# Substitutions in a nanobody designed against ClpS

The target was ClpS from a Prevotellaceae bacterium, an adapter protein of the ATP-dependent Clp protease. The site was a helical surface mixing acidic and hydrophobic side chains. All structures and outcomes came from computational prediction rather than measurement, and real binding may differ.

Target sequence: MSQQGTSVRERQDTHTEAPRSYRVWLLNDDFTPMDFVVEILCGLFDKAPVIAENIMMRVHRSGRAVAGVYSFDVAHSKAEKAMRLAREHQYPLRLEVTED

Starting nanobody: QVQLQESGGGLVQAGGSLRLSCAASERINDKYSMGWFRQGPGKEREFAAAITLLGSLTYYADSVKGRFTISRDNDKNTVYLQMNSLKPDDTAVYYCAASRKVLVRGYGDPEEYDYWGQGTQVTVSS

Predicted starting complex, target first:
């Protein structure tokens, strides 16, 4: 059975475009506690605890990992809030936002 | 230096409910992990419940799991311990505690907490 290739949508009624998605990266450093990273993943990025720990370990092992994928405004807002909280606790944690 | 004041203790019959409150002298959201500990007659202080710095994770001792619920009201800088289905073994002085650390691990260790309330007595009669 062959899959039909992609085609331009020809229906009129509405123009729909998938919203651009933005990836929020957590970057590793030597000073931010692992427990802090798990907490922000749960509290700011809505990850279940087991998932948050897996992401945290990936940051540690690979230098960075994705915290989540969101719209432009949500991704930037979450990254900024995470870094603001980190600075309040004197942690140098960095997050970056890139187009998905 | 946050100051913590517990309230809501008292005498209650077995099977009853009680809600403890812990008022903090300053903002606790984003600043403190919070815990409840208790010390029964002739026993060492033991962990009961904890809520993490952002309030995203809660933890309970096995002896209270399913009966106790920790929560907080960030607008009032207050942490609560809702205690349901109380048993005589729950009789203790209950202490509220705060830590500047994010305690995802170590939440049950009293040495991880820097600030303590004076305690409130809970007595569960049979």
């Amino acid at each position: 059975m062959s899959q039909q290739g992609t085609s331009v949508r020809e229906r009129q009624d509405t123009h729909t475009e998938a919203p651009r998605s933005y990836r929020v990266w957590l970057l590793n450093d030597d000073f931010t506690p692992m427990d802090f990273v798990v907490e922000i993943l749960c509290g700011l990025f809505d990850k279940a605890p087991v998932i948050a720990e897996n992401i945290m370990m990936r940051v540690h092992r690979s230098g960075r990992a994705v915290a989540g994928v969101y719209s432009f405004d949500v991704a930037h807002s979450k990254a900024e809030k995470a870094m603001r909280l980190a600075r309040e606790h004197q942690y140098p944690l960095r997050l970056e936002v890139t187009e998905d | 230096q946050v100051q913590l004041q517990e309230s809501g203790g008292g005498l209650v019959q077995a099977g009853g409910s009680l809600r403890l409150s812990c008022a903090a002298s300053e903002r606790i959201n984003d600043k403190y992990s919070m815990g409840w500990f208790r010390q029964g007659p002739g026993k060492e202080r033991e962990f009961a419940a904890a809520i993490t710095l952002l309030g995203s994770l809660t933890y309970y001792a096995d002896s209270v799991k399913g009966r106790f619920t920790i929560s907080r009201d960030n607008d009032k800088n207050t942490v609560y311990l809702q205690m349901n289905s109380l048993k005589p073994d729950d009789t203790a002085v209950y202490y509220c505690a705060a830590s500047r650390k994010v305690l995802v691990r170590g939440y049950g260790d009293p040495e991880e907490y820097d600030y303590w309330g004076q305690g409130t007595q809970v007595t569960v009669s049979s």

Numbering runs sequentially along each chain, without an antibody numbering scheme. Initially, the binder's CDR1 lay against target L85, E88 and H89, its CDR2 around target E39, and its CDR3 over target D35. Each candidate was built from and compared with the reference, the best design up to that point. All substitutions were in the binder.

## L103D

L103D, in CDR3, was predicted to be strongly destabilizing for binding. L103 had no steady target contact, yet the candidate could not be docked reliably. Lost contacts therefore did not explain the result, although the new carboxylate may have been repelled by target D35.

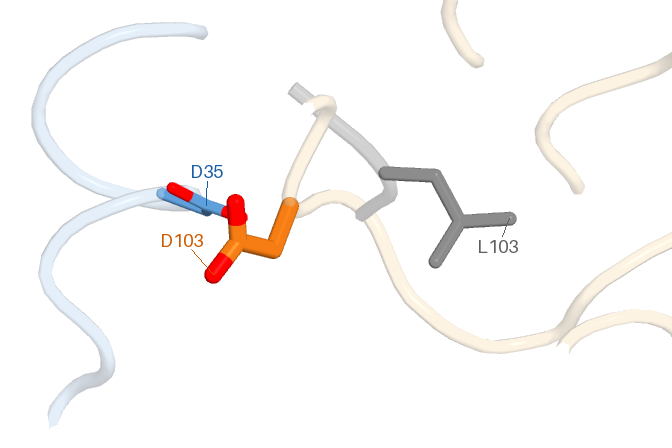
L103D overlaid on the reference pose near target D35, with the old side chain gray, the new one orange and target residues blue. Each close-up shows one of several predicted models, with close polar atoms joined by dashes; the description keeps to bonds found in a majority of the models.

## D30Y, T52I and R105M

Relative to the reference, D30Y, T52I and R105M made the predicted interaction far weaker. No dependable pose emerged. In the reference, D30 touched target L85 and H89, T52 hydrogen-bonded to target E39, and R105 formed a salt bridge with target D35. Isoleucine and methionine cannot supply those polar side-chain interactions, but no single substitution could be blamed.

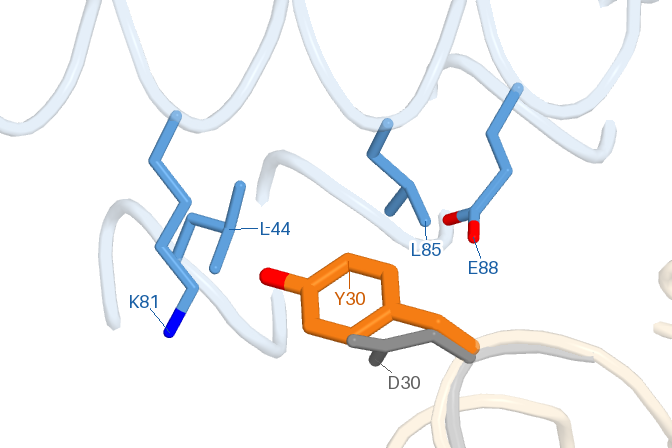
D30Y overlaid on the reference pose, with target L44, K81, L85 and E88.

## V102L

With V102L in CDR3, the modelled complex appeared less stable than the reference. V102 had rested against target D35, F36 and E39, whereas the leucine candidate's placement was uncertain. The space there was probably too tight for a longer side chain.

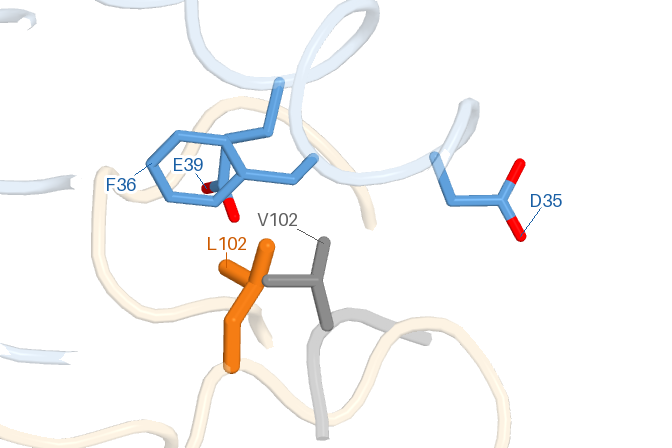
V102L with target D35, F36 and E39.

## L54W, S56H and L103N

With L54W, S56H and L103N present, the binder's hold was expected to loosen greatly. L54 had lain among target E39, I40, L44 and L85, while S56 hydrogen-bonded to E39 and touched C42. The candidate had no credible binding geometry. The rings may have crowded CDR2, though their effects were not separated from that of L103N.

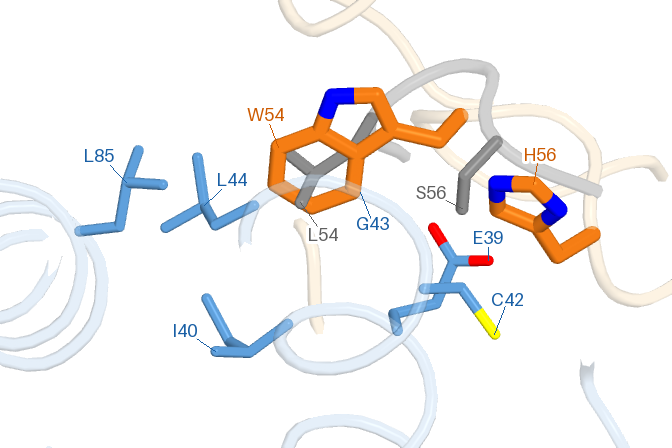
L54W and S56H with target E39, I40, C42, G43, L44 and L85.

## R100W

R100W, in CDR3, made essentially no difference to predicted complex formation. Arginine and tryptophan both only grazed target H89, suggesting a peripheral position. Elsewhere, binder D30 lost its contacts with target L85 and H89, and binder L53 lost its backbone hydrogen bond to E39, without evident cost. The substitution was not retained.

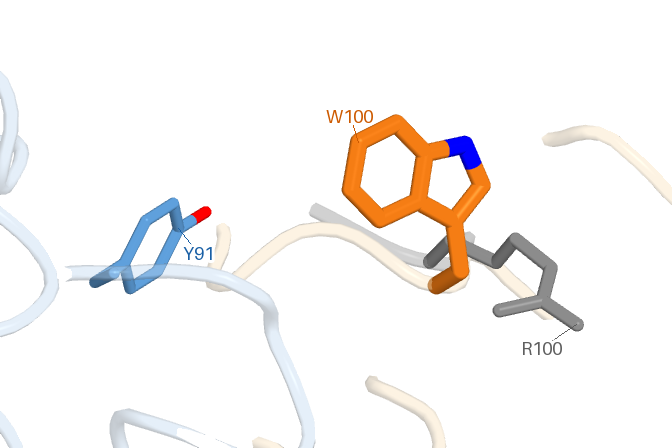
R100W with target Y91.

## D30L

D30L, in CDR1, kept predicted binding about steady. Leucine preserved the packing on target L85 and removed a negative charge near target E88, but the backbone hydrogen bond to H89 disappeared. These effects may have cancelled, and the reference kept D30.

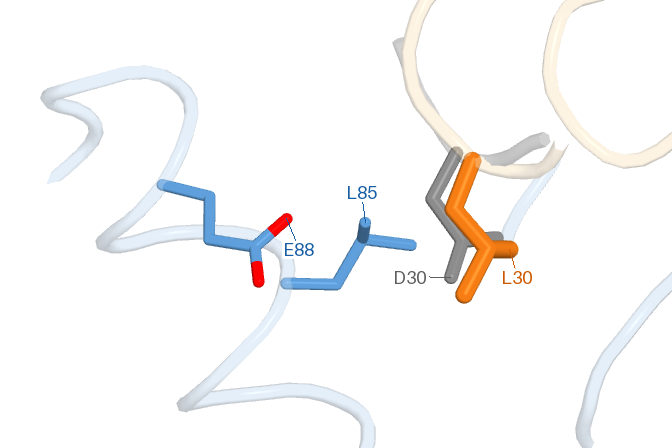
D30L with target L85 and E88.

## D30P, S56D and V104P

The combination of D30P, S56D and V104P was computed to destabilize binding severely. It left the binder's position unresolved. D30 had made a backbone hydrogen bond to target H89, S56 had bonded to target E39, and V104 had packed on target D35. Prolines restrict the backbone and lack its amide hydrogen, while D56 would put an acid beside E39. Any of these could have contributed.

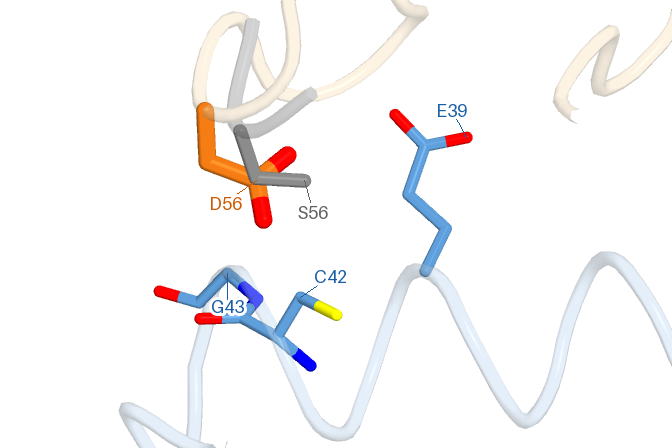
S56D with target E39, C42 and G43.

## V104I

Compared with the reference, V104I in CDR3 made the predicted interaction stronger. Valine had packed only on target D35. Isoleucine kept that contact, reached target V38 and added a backbone hydrogen bond to D35. Its extra carbon probably filled space against the helix while preserving the β-branched shape. This candidate became the reference.

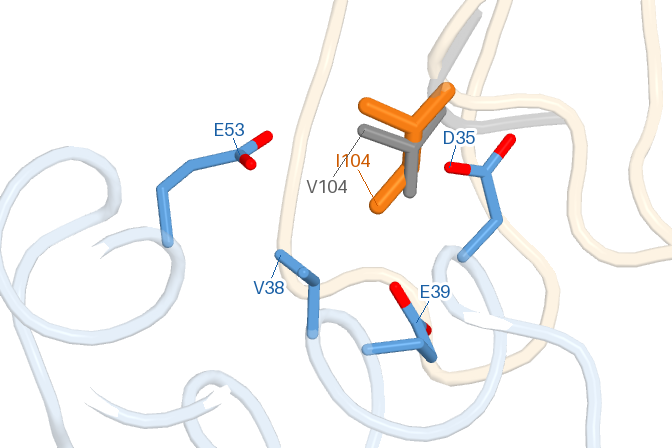
V104I with target D35, V38, E39 and E53.

## L54I, V102S and L103N

Carrying L54I, V102S and L103N, the modelled complex appeared more stable than the reference. I54 kept the backbone hydrogen bond to target E39 and the packing on E39, G43 and L85, but lost L44. S102 gave up target F36, stayed against D35 and E39, and gained a hydrogen bond to E39, as did the backbone of binder G55. N103, like the leucine before it, hardly met D35.

A small hydroxyl-bearing residue plausibly suited the acidic surroundings of position 102, but individual contributions were not isolated. All three substitutions entered the reference.

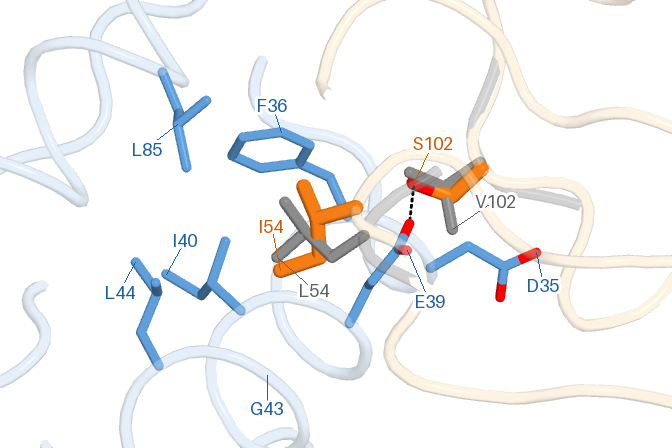
L54I and V102S with target D35, F36, E39, I40, G43, L44 and L85.

## L53Y, I54S and R105L

With L53Y, I54S and R105L in place, the binder's grip was predicted to slacken sharply. No reliable arrangement was found. L53 had touched target H89, I54 had covered G43 and L85, and R105 had paired with D35. Added bulk at 53, lost hydrophobic surface at 54 and lost charge at 105 were all possible causes.

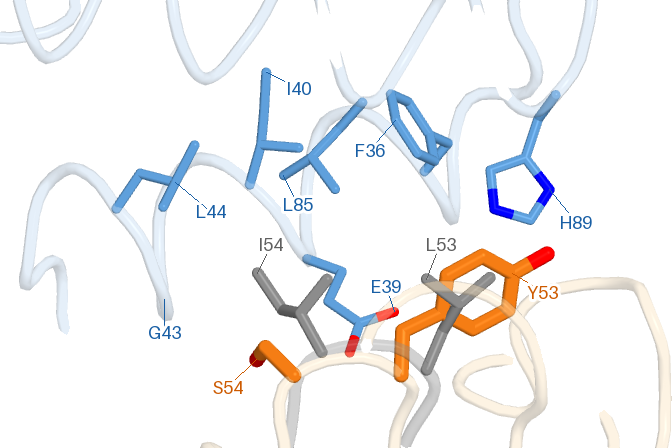
I54S and L53Y overlaid on the reference pose, with target F36, E39, I40, G43, L44, L85 and H89.

## L57R

L57R, in CDR2, caused a large loss in predicted complex formation. Leucine had packed on target C42 and P49, whereas arginine only brushed V38 and P49. In CDR3, I104 lost its backbone hydrogen bond to target D35, and R105 lost its packing there. Despite the site's acidity, this nonpolar patch apparently suited a hydrophobic side chain better than a positive one.

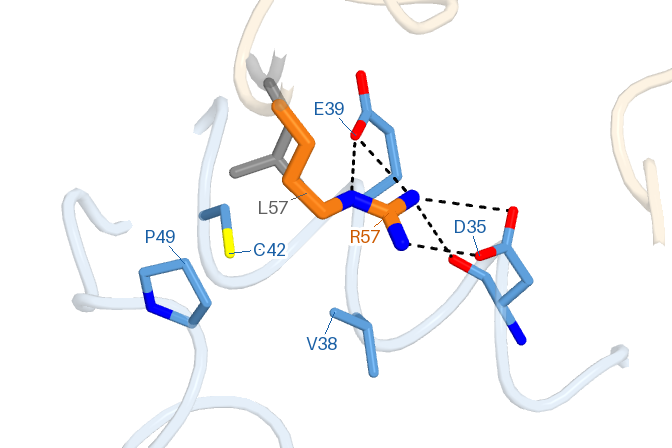
L57R with target D35, V38, E39, C42 and P49.

## I54Y

I54Y lowered predicted binding substantially. Isoleucine had fitted against target E39, G43 and L85, but the tyrosine candidate could not be placed with confidence. The hollow between the helices probably could not accommodate an aromatic ring, consistent with the earlier candidate containing W54.

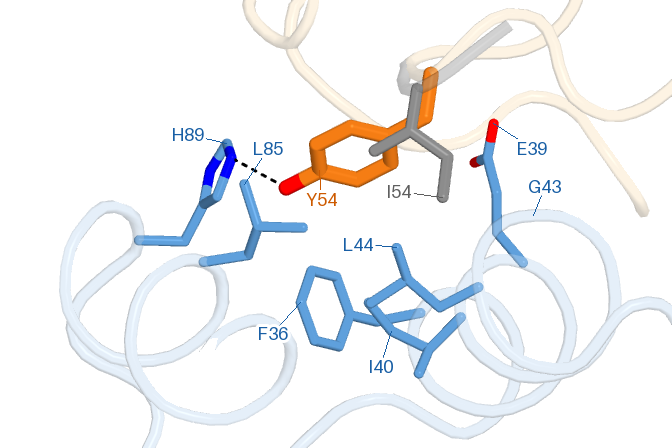
I54Y with target F36, E39, I40, G43, L44, L85 and H89.

## S56Y

S56Y was predicted to be destabilizing for binding. Serine had hydrogen-bonded to target E39 and touched C42. Tyrosine bonded to E39 through its backbone and packed on E39, G43 and L44. Binder I54 shifted from G43 toward F36 and I40. In CDR1, R27 lost its salt bridge with target E88, while D30 left L85 and approached E88's like charge. The ring appeared to gain local packing by displacing the rest of the binder.

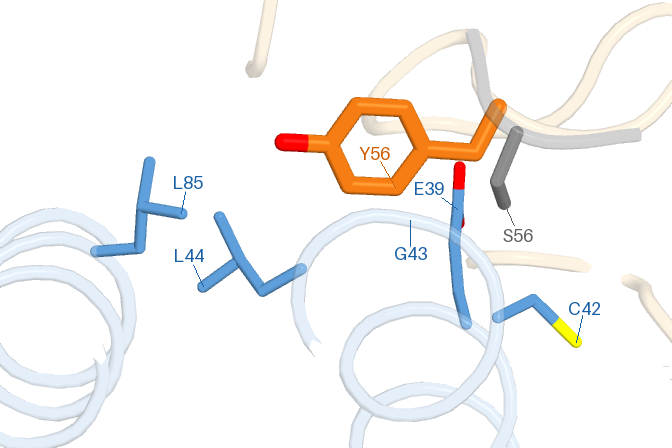
S56Y with target E39, C42, G43, L44 and L85.

## S56A

Relative to the reference, S56A strengthened the predicted interaction. Alanine kept the contact with target C42, packed on E39 and hydrogen-bonded to E39 through its backbone. The serine hydroxyl was thus apparently dispensable, and a methyl group may have let the loop sit closer to the helix. This candidate became the reference.

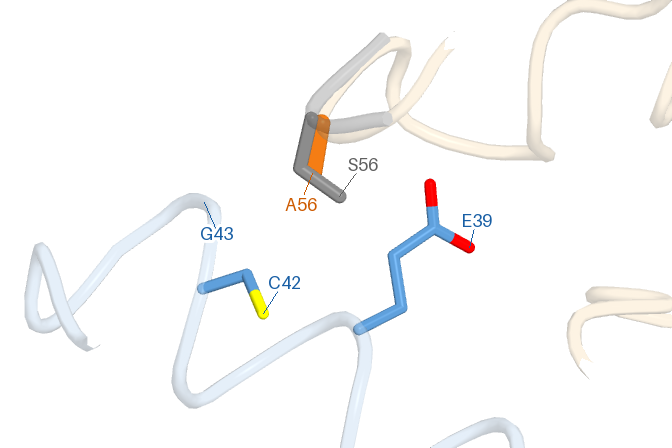
S56A with target E39, C42 and G43.

## I54A, I104N and R105Y

Bearing I54A, I104N and R105Y, the modelled complex appeared far less stable than the reference. Its geometry was uncertain. I54 had packed on target E39, I40, G43 and L85, I104 on D35, V38 and E39, and R105 had formed salt bridges with D35 and E53. Hydrophobic bulk and charge pairing were removed together, so their costs could not be separated.

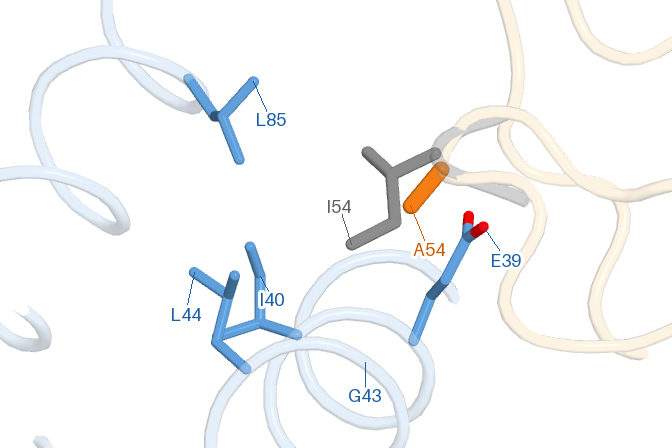
I54A overlaid on the reference pose, with target E39, I40, G43, L44 and L85.

## D30N, T52I and S102F

With D30N, T52I and S102F, the binder's hold was expected to weaken greatly. No trustworthy pose resulted. D30 had contacted target L85 and H89, while T52 and S102 both hydrogen-bonded to target E39. Losing those hydroxyls and crowding position 102 were plausible causes, although none of the substitutions was tested alone.

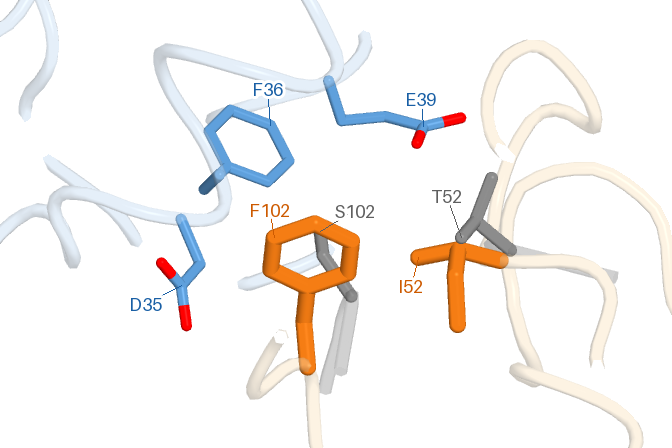
S102F and T52I with target D35, F36 and E39.

## Final design and preferences of the site

The best design carried L54I, S56A, V102S, L103N and V104I. It had a confidently modelled interface and was predicted to bind far better than the starting nanobody.

Final sequence: QVQLQESGGGLVQAGGSLRLSCAASERINDKYSMGWFRQGPGKEREFAAAITLIGALTYYADSVKGRFTISRDNDKNTVYLQMNSLKPDDTAVYYCAASRKSNIRGYGDPEEYDYWGQGTQVTVSS

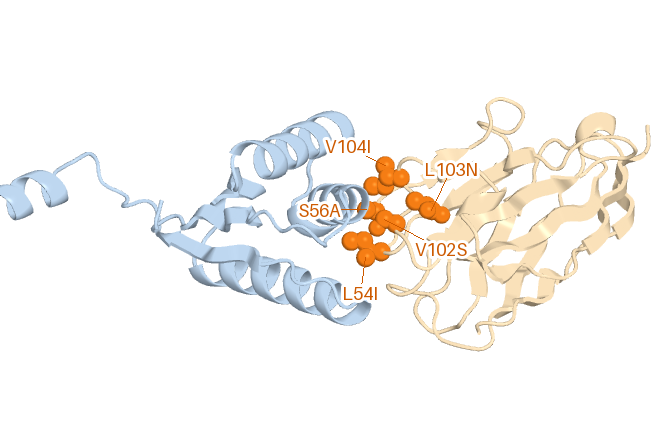
The final complex, with the target pale blue, the binder pale orange and side chains that differ from the start as orange spheres.

The predictions favored a binder that surrounded target E39 with hydrogen bonds, from the backbone of residues 53–56 and from the small polar residues T52 and S102. Around this center they favored medium aliphatic side chains: isoleucine or leucine at 54 against target I40, G43 and L85, leucine at 57 against C42, and isoleucine at 104 against V38. Alanine was preferred at 56. Binder R105 paired with target D35 and E53, and R27 with E88, although neither arginine was substituted alone. Positions 30 and 100 tolerated leucine and tryptophan, respectively, without predicted gain.

The predictions disfavored tyrosine at 54 or 56, leucine at 102, arginine at 57 and aspartate at 103. Every candidate lacking T52 or R105 also fared far worse in the models, though always with other substitutions present.